# Redesigning a nanobody against a Pedomonas DUF167 family protein

Target, a DUF167 family protein from Pedomonas (possibly one domain of it): MNAAAPRSEAGLRVSVRVTPKGGRDAITGASRDEAGQCRLTLKVSAPPAEGAANAAVVALIAKTFQVSKSRVSMLRGDTAREKLLLIEGDMKALEDRFAELERSSS

Starting nanobody binder, numbered sequentially: QVQLVETGGGLVQAGGSLRLSCAASGRTSSIEAMAWFRQAPGTEREFVALIWWSGDTNYADSVKGRFVISRDNDKNMAYLQMNSLKSEDTAIYYCGALTAGGVSSTGPSRLYIYWGQGTQVTVSS

The two are predicted to dock like this:
């Protein structure tokens, strides 16, 4: 009888390109593609062993957007250099942070 | 809007199997992907598995090789087959529907996620 109220949240979808041989983990670029999709380029020093690079990517993104690692989900590209991530959080804060990165990259 | 209802949770012994189902209703044509997340007591909700409308899938490392996500697009259903269950799989499992067109009018980088109420899975030793 007690039907659940709809529950909804918003998140930032970000495409990332990863360079595994990067020395220090870092965001190396931010832009939007032709459709307006947020894109990041980044490098991680973690070895290419299964999962290690992905964990480093998640940690770097979480730190960059000031969210816990559990708020970062890899939606696509688990074994690829091109990955699609979901970042859950305050959308205003997330979008503002991406805009800051975008400005720093030009 | 999209409404989601999970079923199929329960108590199962370690090594056993369980199949979760998620039925979507409402504006289902806007759904790009269906996903499962889980939350154990004292932890934050974590990603488990996702299936895109195209059929492409992705899994958390902790469940790869043990869990299989699938969907029936005609029935707006998603399923999670959970095999070789471990005590650490104990959690409330939430079905999620990822839409680009939920409440967002600001562009392609915002996803709107609709959640079900969850179904408990308990794995005993």
């Amino acid at each position: 009888m007690n039907a659940a109220a709809p529950r909804s949240e918003a998140g930032l979808r970000v495409s990332v390109r990863v360079t595994p041989k990067g020395g220090r983990d870092a965001i190396t670029g931010a832009s939007r593609d032709e459709a307006g999709q947020c894109r990041l380029t980044l490098k991680v020093s973690a070895p290419p062993a299964e999962g290690a690079a992905n964990a480093a990517v998640v940690a770097l993104i979480a730190k960059t957007f000031q969210v816990s690692k559990s708020r970062v989900s890899m939606l696509r590209g688990d074994t690829a250099r091109e990955k699609l991530l979901l970042i859950e959080g305050d959308m205003k804060a997330l979008e503002d942070r991406f805009a800051e990165l975008e400005r720093s990259s030009s | 809007q999209v409404q989601l209802v999970e079923t199929g949770g329960g108590l199962v012994q370690a090594g056993g199997s369980l199949r979760l189902s998620c039925a979507a209703s409402g504006r289902t044509s806007s759904i790009e992907a269906m996903a499962w997340f889980r939350q154990a007591p004292g932890t934050e909700r974590e990603f488990v598995a996702l299936i895109w409308w195209s059929g492409d899938t992705n899994y958390a490392d902790s469940v790869k090789g043990r869990f299989v996500i699938s969907r029936d697009n005609d029935k707006n259903m998603a399923y999670l087959q959970m095999n070789s269950l471990k005590s650490e799989d104990t959690a409330i499992y939430y079905c999620g529907a990822l839409t680009a067109g939920g409440v967002s009018s600001t562009g392609p980088s915002r996803l709107y996620i609709y959640w079900g109420q969850g179904t408990q899975v308990t794995v005993s030793s």

Every structure and binding outcome here is a computed prediction, with no measured affinity behind it.

## Y112W and I113T

Does the binder hold the target more tightly with the CDR3 swaps Y112W and I113T?

Prediction: No, far more weakly. The starting design remains the parent, the best so far.

In the parent, Y112 rests on target A10, while I113 pairs its backbone with target E9 and packs against L86. The variant has no reliable pose, and either swap could be responsible.

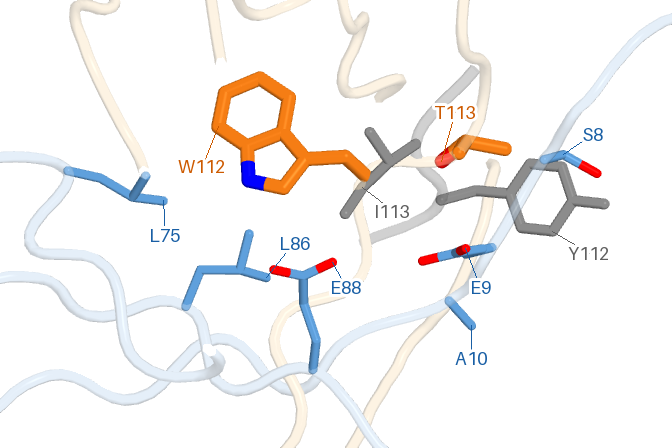
Y112W and I113T overlaid on the parent's pose near target A10 and L86, with old side chains gray, new ones orange and target residues blue. The close-ups each come from a single predicted structure, whose polar contacts are dashed; the text counts only contacts that most of the models share.

## R110I

Does the binder bind better with R110I in CDR3?

Prediction: Yes, better. This becomes the parent.

R110 touches target A10 and M91 and forms a salt bridge with E95. Isoleucine keeps only M91, and binder E44 loses its salt bridge to target R71. A compact hydrophobic group beside methionine may be worth more than those ion pairs.

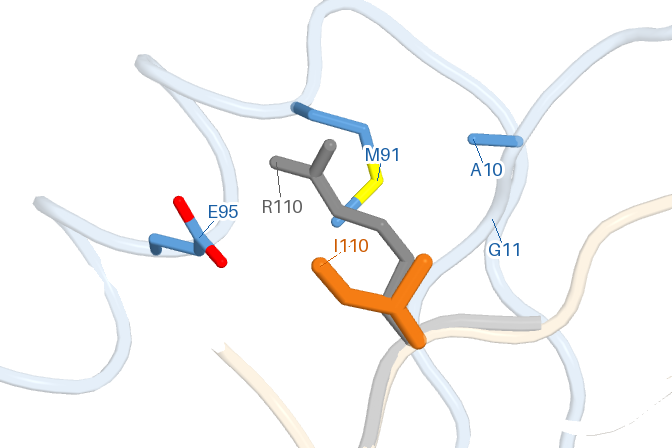
R110I near target A10, M91 and E95.

## L111D and Y114F

Do L111D and Y114F improve or worsen binding?

Prediction: They worsen it greatly.

L111 pairs its backbone with target G11 and packs against R13 and L86, while Y114 lies on target S8. No dependable pose emerges. Burying a charge beside L86 is the likelier culprit, though neither swap is isolated.

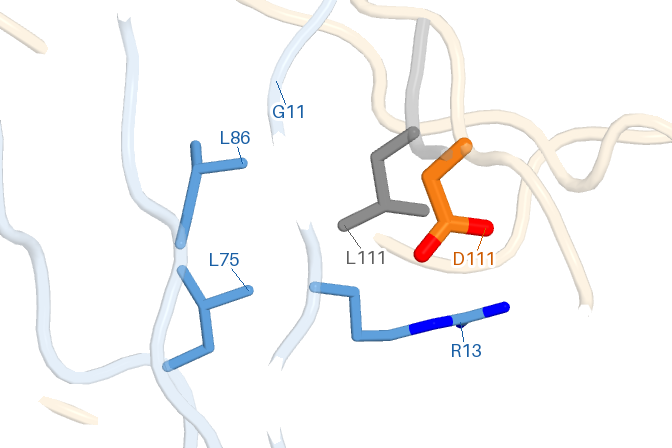
L111D overlaid on the parent's pose near target R13 and L86.

## P108S

What's the verdict on P108S in CDR3?

Prediction: Unfavourable, with weaker binding.

Proline lies against target A35, G36 and Q37, and its backbone bonds to R13. Serine instead hydrogen-bonds to target R32 and E95, while binder S109 loses target C38. The new polar contacts apparently cannot repay the lost packing.

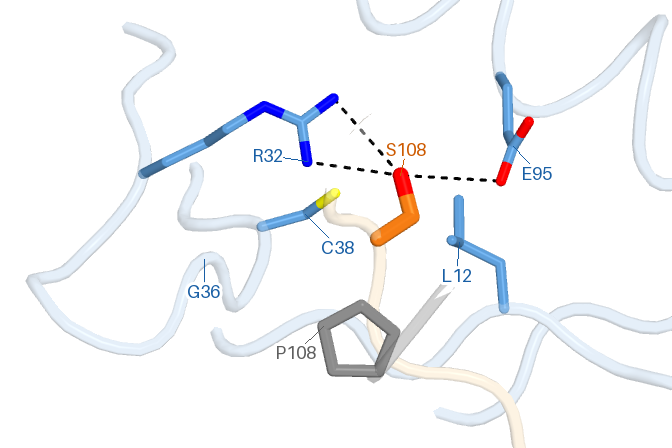
P108S near target R32, C38 and E95, with the old binder laid onto the new pose.

## N58H

What is the expected effect of N58H in CDR2?

Prediction: It should diminish binding.

Asparagine hydrogen-bonds to the backbone of target M74 and touches L75. Histidine moves that bond to L75 and adds contact with R76. The smaller amide may fit this strand better.

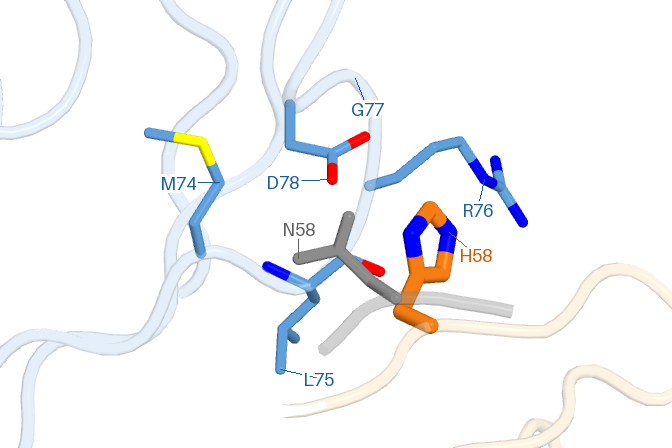
N58H beside target M74, L75 and R76.

## L98G and S109N

Is the effect of L98G and S109N on affinity positive, negative or null?

Prediction: Strongly negative.

In the parent's CDR3, L98 packs against target L75, and S109 hydrogen-bonds to the backbones of target R13 and C38. The variant finds no convincing pose. Lost hydrophobic packing or crowding by asparagine could each explain that.

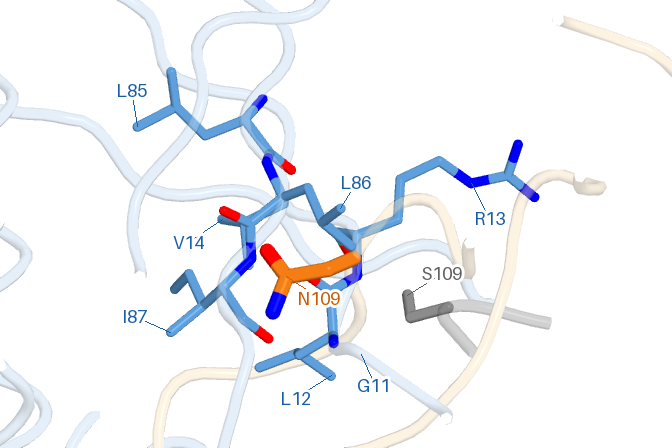
S109N overlaid on the parent's pose near target L12 and R13.

## D56T and I110M

Does the variant with D56T and I110M bind more tightly than the parent?

Prediction: No, binding is weaker.

Threonine gives up the faint contact of CDR2's D56 with target R76. Methionine reaches beyond target M91 to L12, L94 and E95, but binder W52 loses target R76. More contact at one position does not ensure a better interface.

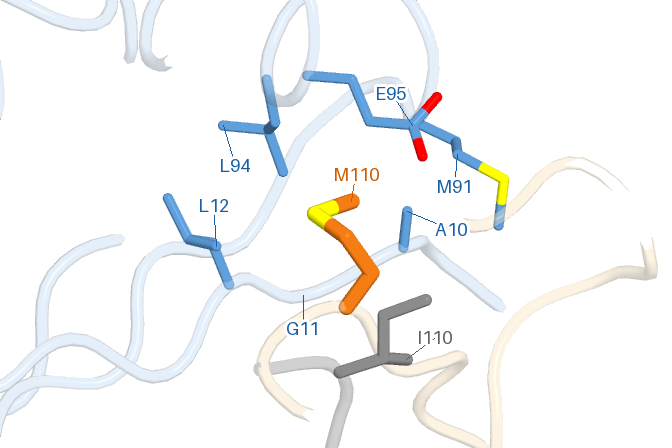
I110M among target L12, M91, L94 and E95.

## L98N and Y112L

Does the binder bind better with L98N and Y112L?

Prediction: No, much worse.

The parent's residues cover target L75 and A10 respectively, and the variant has no reliable pose. A polar amide is plausibly a poor partner for L75, although Y112L may contribute.

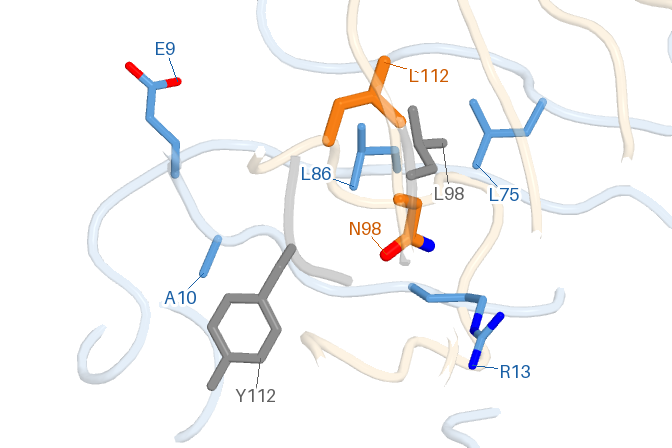
L98N and Y112L overlaid on the parent's pose near target L75 and A10.

## P108V and L111V

Do P108V and L111V improve or worsen binding?

Prediction: They improve it, and both enter the parent.

V111 preserves leucine's contacts with target G11, R13 and L86. V108 leaves proline's site around target G36 to pack against L12, C38 and E95. Binder S109 loses target R13 and C38, while binder S104 gains a hydrogen bond to target E95, and the T106 and G107 backbones bond to target R32. The loop seems to reseat favourably, but the credit cannot be divided.

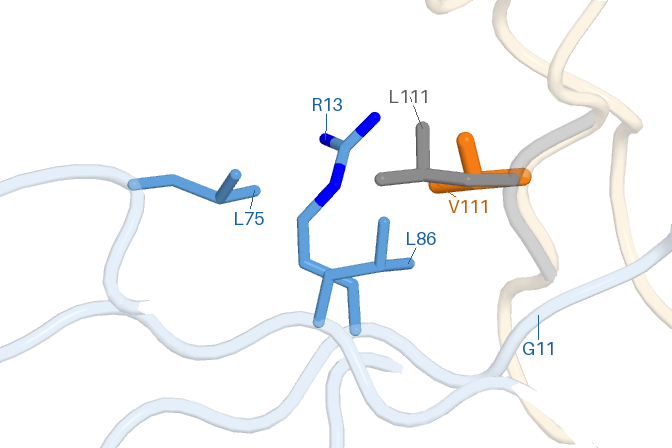
L111V beside target G11, R13 and L86.

## S54D

What's the verdict on S54D in CDR2?

Prediction: Neutral, with binding about unchanged, so the parent stays.

Serine has no stable target contact, and aspartate only grazes target R76. Binder D56 gains a salt bridge to that arginine, but a probably exposed ion pair may be worth little.

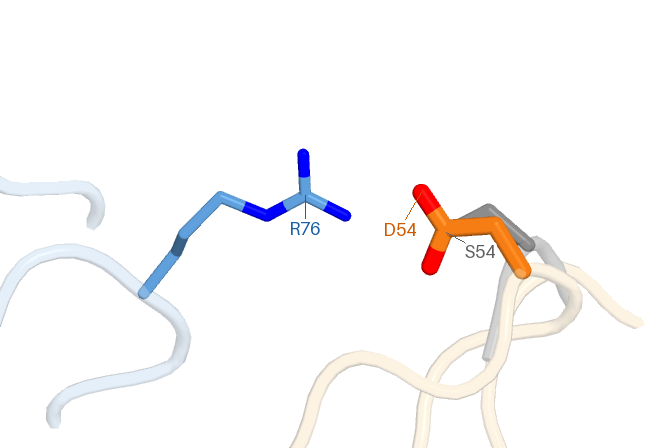
S54D near target R76.

## L50Y and I110G

What should we expect from L50Y and I110G?

Prediction: Diminished binding.

In CDR2, tyrosine keeps leucine's contact with target L75, adds M74 and hydrogen-bonds to S73, but binder N58 loses L75. Glycine all but abandons isoleucine's packing on target M91. Either change could carry the cost.

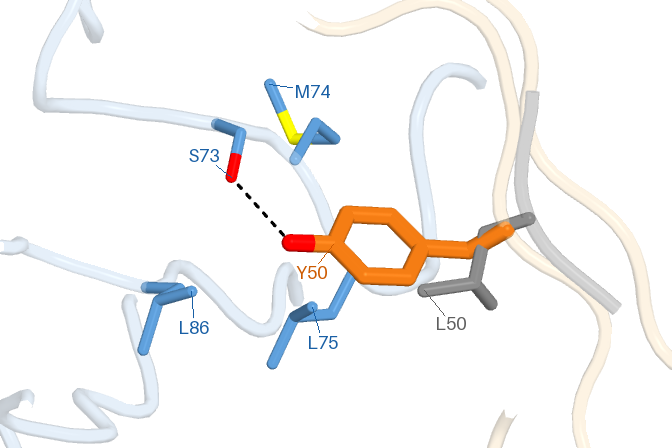
L50Y beside target S73, M74 and L75.

## V108G and I113F

Is the effect of V108G and I113F positive, negative or null?

Prediction: Strongly negative.

Glycine gives up valine's packing and only brushes the target. Phenylalanine retains the backbone bond to target E9 but loses isoleucine's contacts with L86 and E88. Binder F47 and L98 also lose target S73 and L75, suggesting a widely disturbed fit.

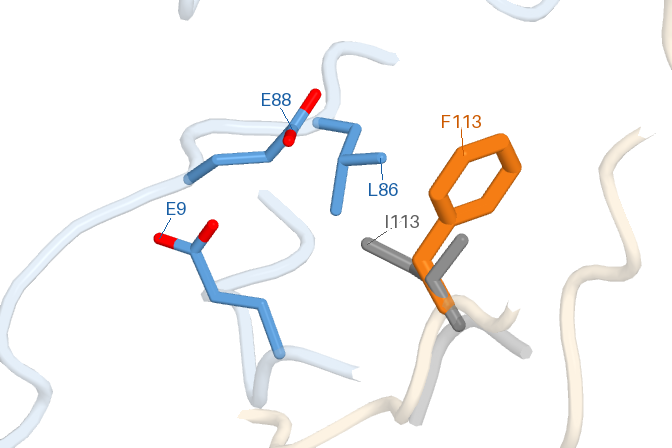
I113F near target E9, L86 and E88.

## Y114R

Does the Y114R variant bind more tightly than the parent?

Prediction: No, binding is essentially unchanged, and Y114 stays.

Arginine lies against target S8 just as tyrosine does, so this contact apparently needs no aromatic ring.

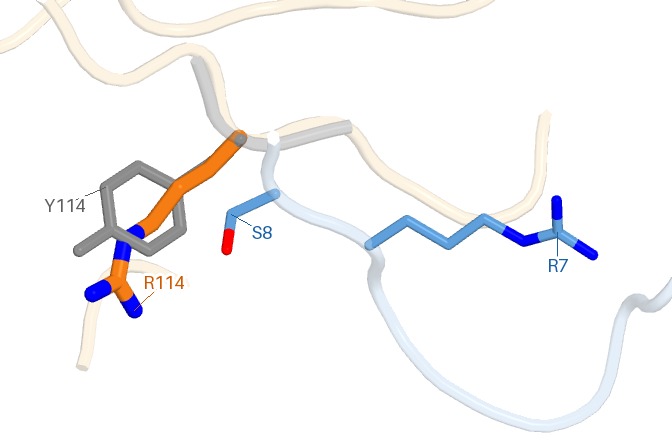
Y114R beside target R7 and S8.

## S104D and G107F

Does the binder bind better with S104D and G107F in CDR3?

Prediction: No, worse.

Aspartate loses serine's hydrogen bond to target E95 and may be repelled by its like charge. Phenylalanine trades glycine's backbone bond to target R32 for packing on R32 and E95, and binder T106 loses its bonds to both. The two effects cannot be separated.

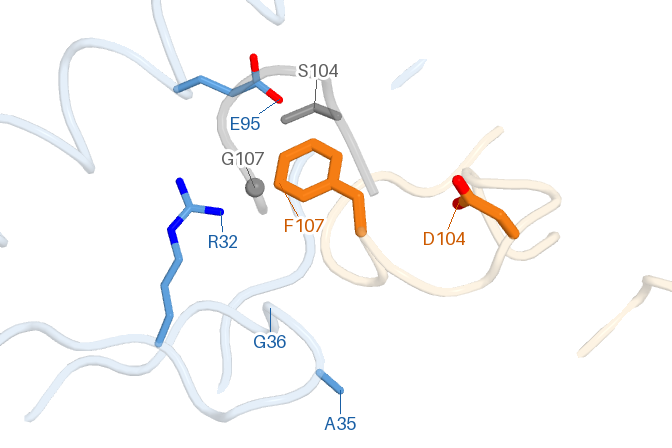
S104D and G107F near target R32 and E95, with the old binder laid onto the new pose.

## W52I

Does W52I in CDR2 improve or worsen binding?

Prediction: It worsens it.

Tryptophan spreads over target L75, R76 and L84 and hydrogen-bonds to the L75 backbone. Isoleucine, smaller and without a side-chain donor, scarcely reaches R76. A new salt bridge from binder D56 to target R76 evidently does not compensate.

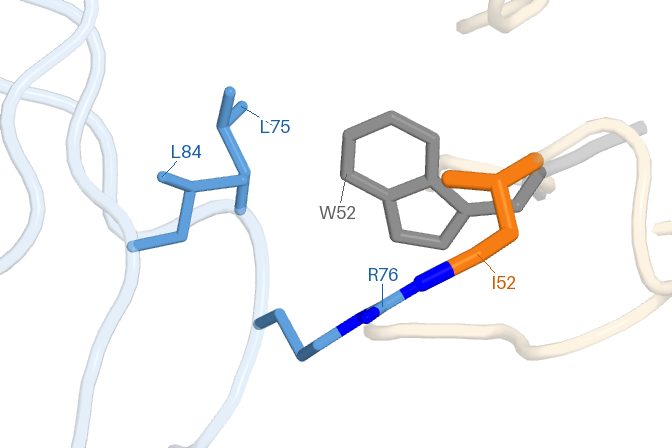
W52I near target L75, R76 and L84.

## L98G

What's the verdict on L98G alone?

Prediction: Very unfavourable, with far weaker binding.

Removing the side chain that meets target L75 is enough to leave no credible pose. Leucine may both cover that patch and support CDR3, and its loss could account for the earlier result with S109N.

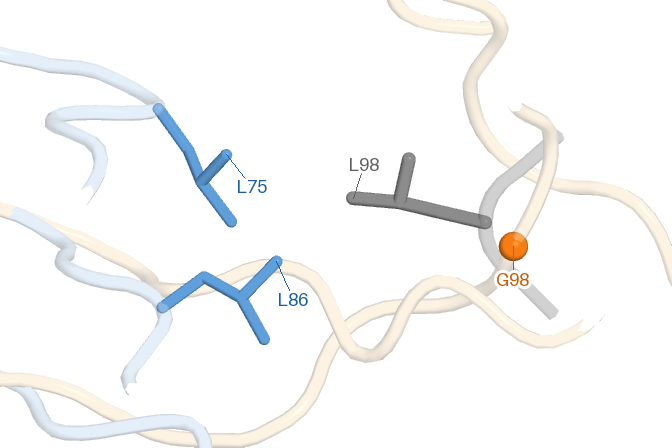
L98G overlaid on the parent's pose near target L75 and L86.

## G107F and Y114I

What is the expected effect of G107F and Y114I?

Prediction: They should diminish binding.

I114 keeps tyrosine's contact with target S8. F107 loses the backbone bond to target R32 and only skims E95, while binder S104 and T106 lose their hydrogen bonds. Suspicion falls on G107F, though it is never tested alone.

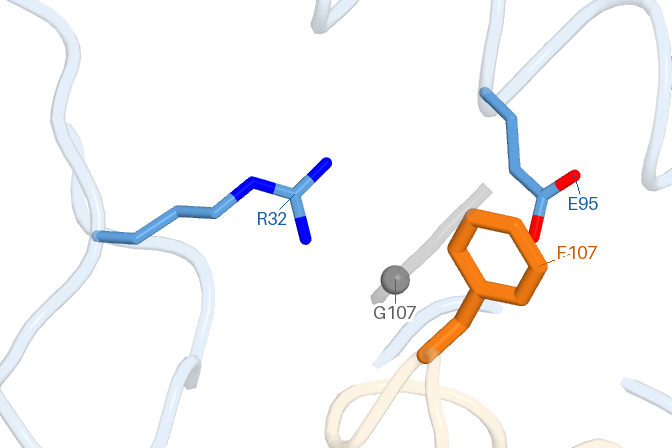
G107F near target R32 and E95.

## G107R

Is the effect of G107R positive, negative or null?

Prediction: About null, so G107 stays.

Arginine makes no lasting target contact, and the bonds from binder 104, 106 and 107 disappear again. The backbones of binder S105 and V108 bond instead to target R32 and R13. Those lost bonds thus seem replaceable, and cannot alone explain the phenylalanine designs.

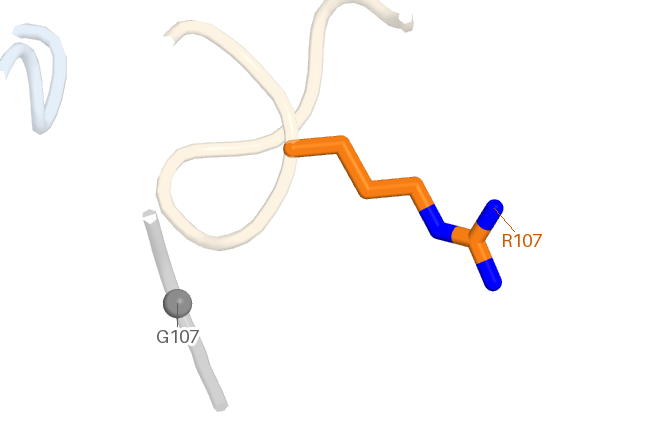
G107R, with the old binder laid onto the new pose and no target residue close enough to draw.

## W53R and Y112K

Does the variant with W53R and Y112K bind more tightly than the parent?

Prediction: Yes, more tightly, and both swaps are kept.

Neither residue at CDR2 position 53 holds a steady target contact. K112 lies against target S8, whereas tyrosine lay on A10. In the framework, R45 gains a backbone bond to target R71, and W115 a hydrogen bond to target E9. These contacts do not reveal which swap helps.

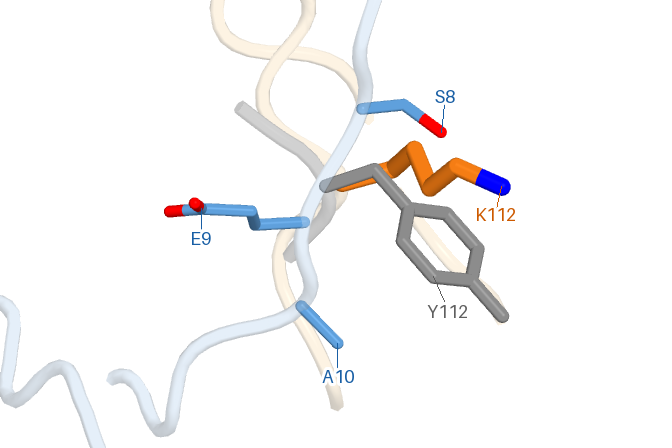
Y112K beside target S8, E9 and A10.

## What this target wants

The best design carries W53R, P108V, R110I, L111V and Y112K. It has a confidently modelled interface and is predicted to bind far better than the start.

Final sequence: QVQLVETGGGLVQAGGSLRLSCAASGRTSSIEAMAWFRQAPGTEREFVALIWRSGDTNYADSVKGRFVISRDNDKNMAYLQMNSLKSEDTAIYYCGALTAGGVSSTGVSIVKIYWGQGTQVTVSS

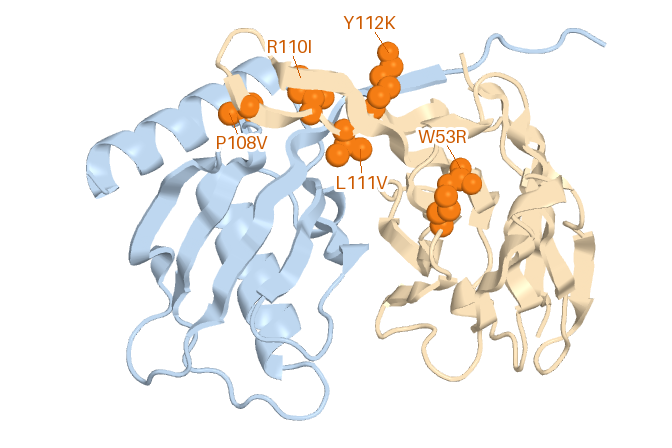
The final complex, with the target pale blue, the binder pale orange and changed side chains as orange spheres.

The predictions favour keeping the backbone pairing of binder 111, 113 and 115 with target G11, E9 and R7. They favour compact hydrophobic side chains in CDR3: V108 by target L12 and C38, I110 on target M91, and V111 and I113 on target L86. Around target L75, they favour L98, the broad ring of W52 and the small amide of N58, with L50 alongside.

Binder positions 54 and 114 appear tolerant of charge, as does 107 of arginine, while R53 and K112 are supported only as a pair. The predictions argue against stripping the side chain from 98, shrinking W52, enlarging N58 to histidine or putting serine at 108. Less certainly, since these come in pairs, they discourage aspartate at 104 or 111, phenylalanine at 107 or 113, and glycine at 108 or 110.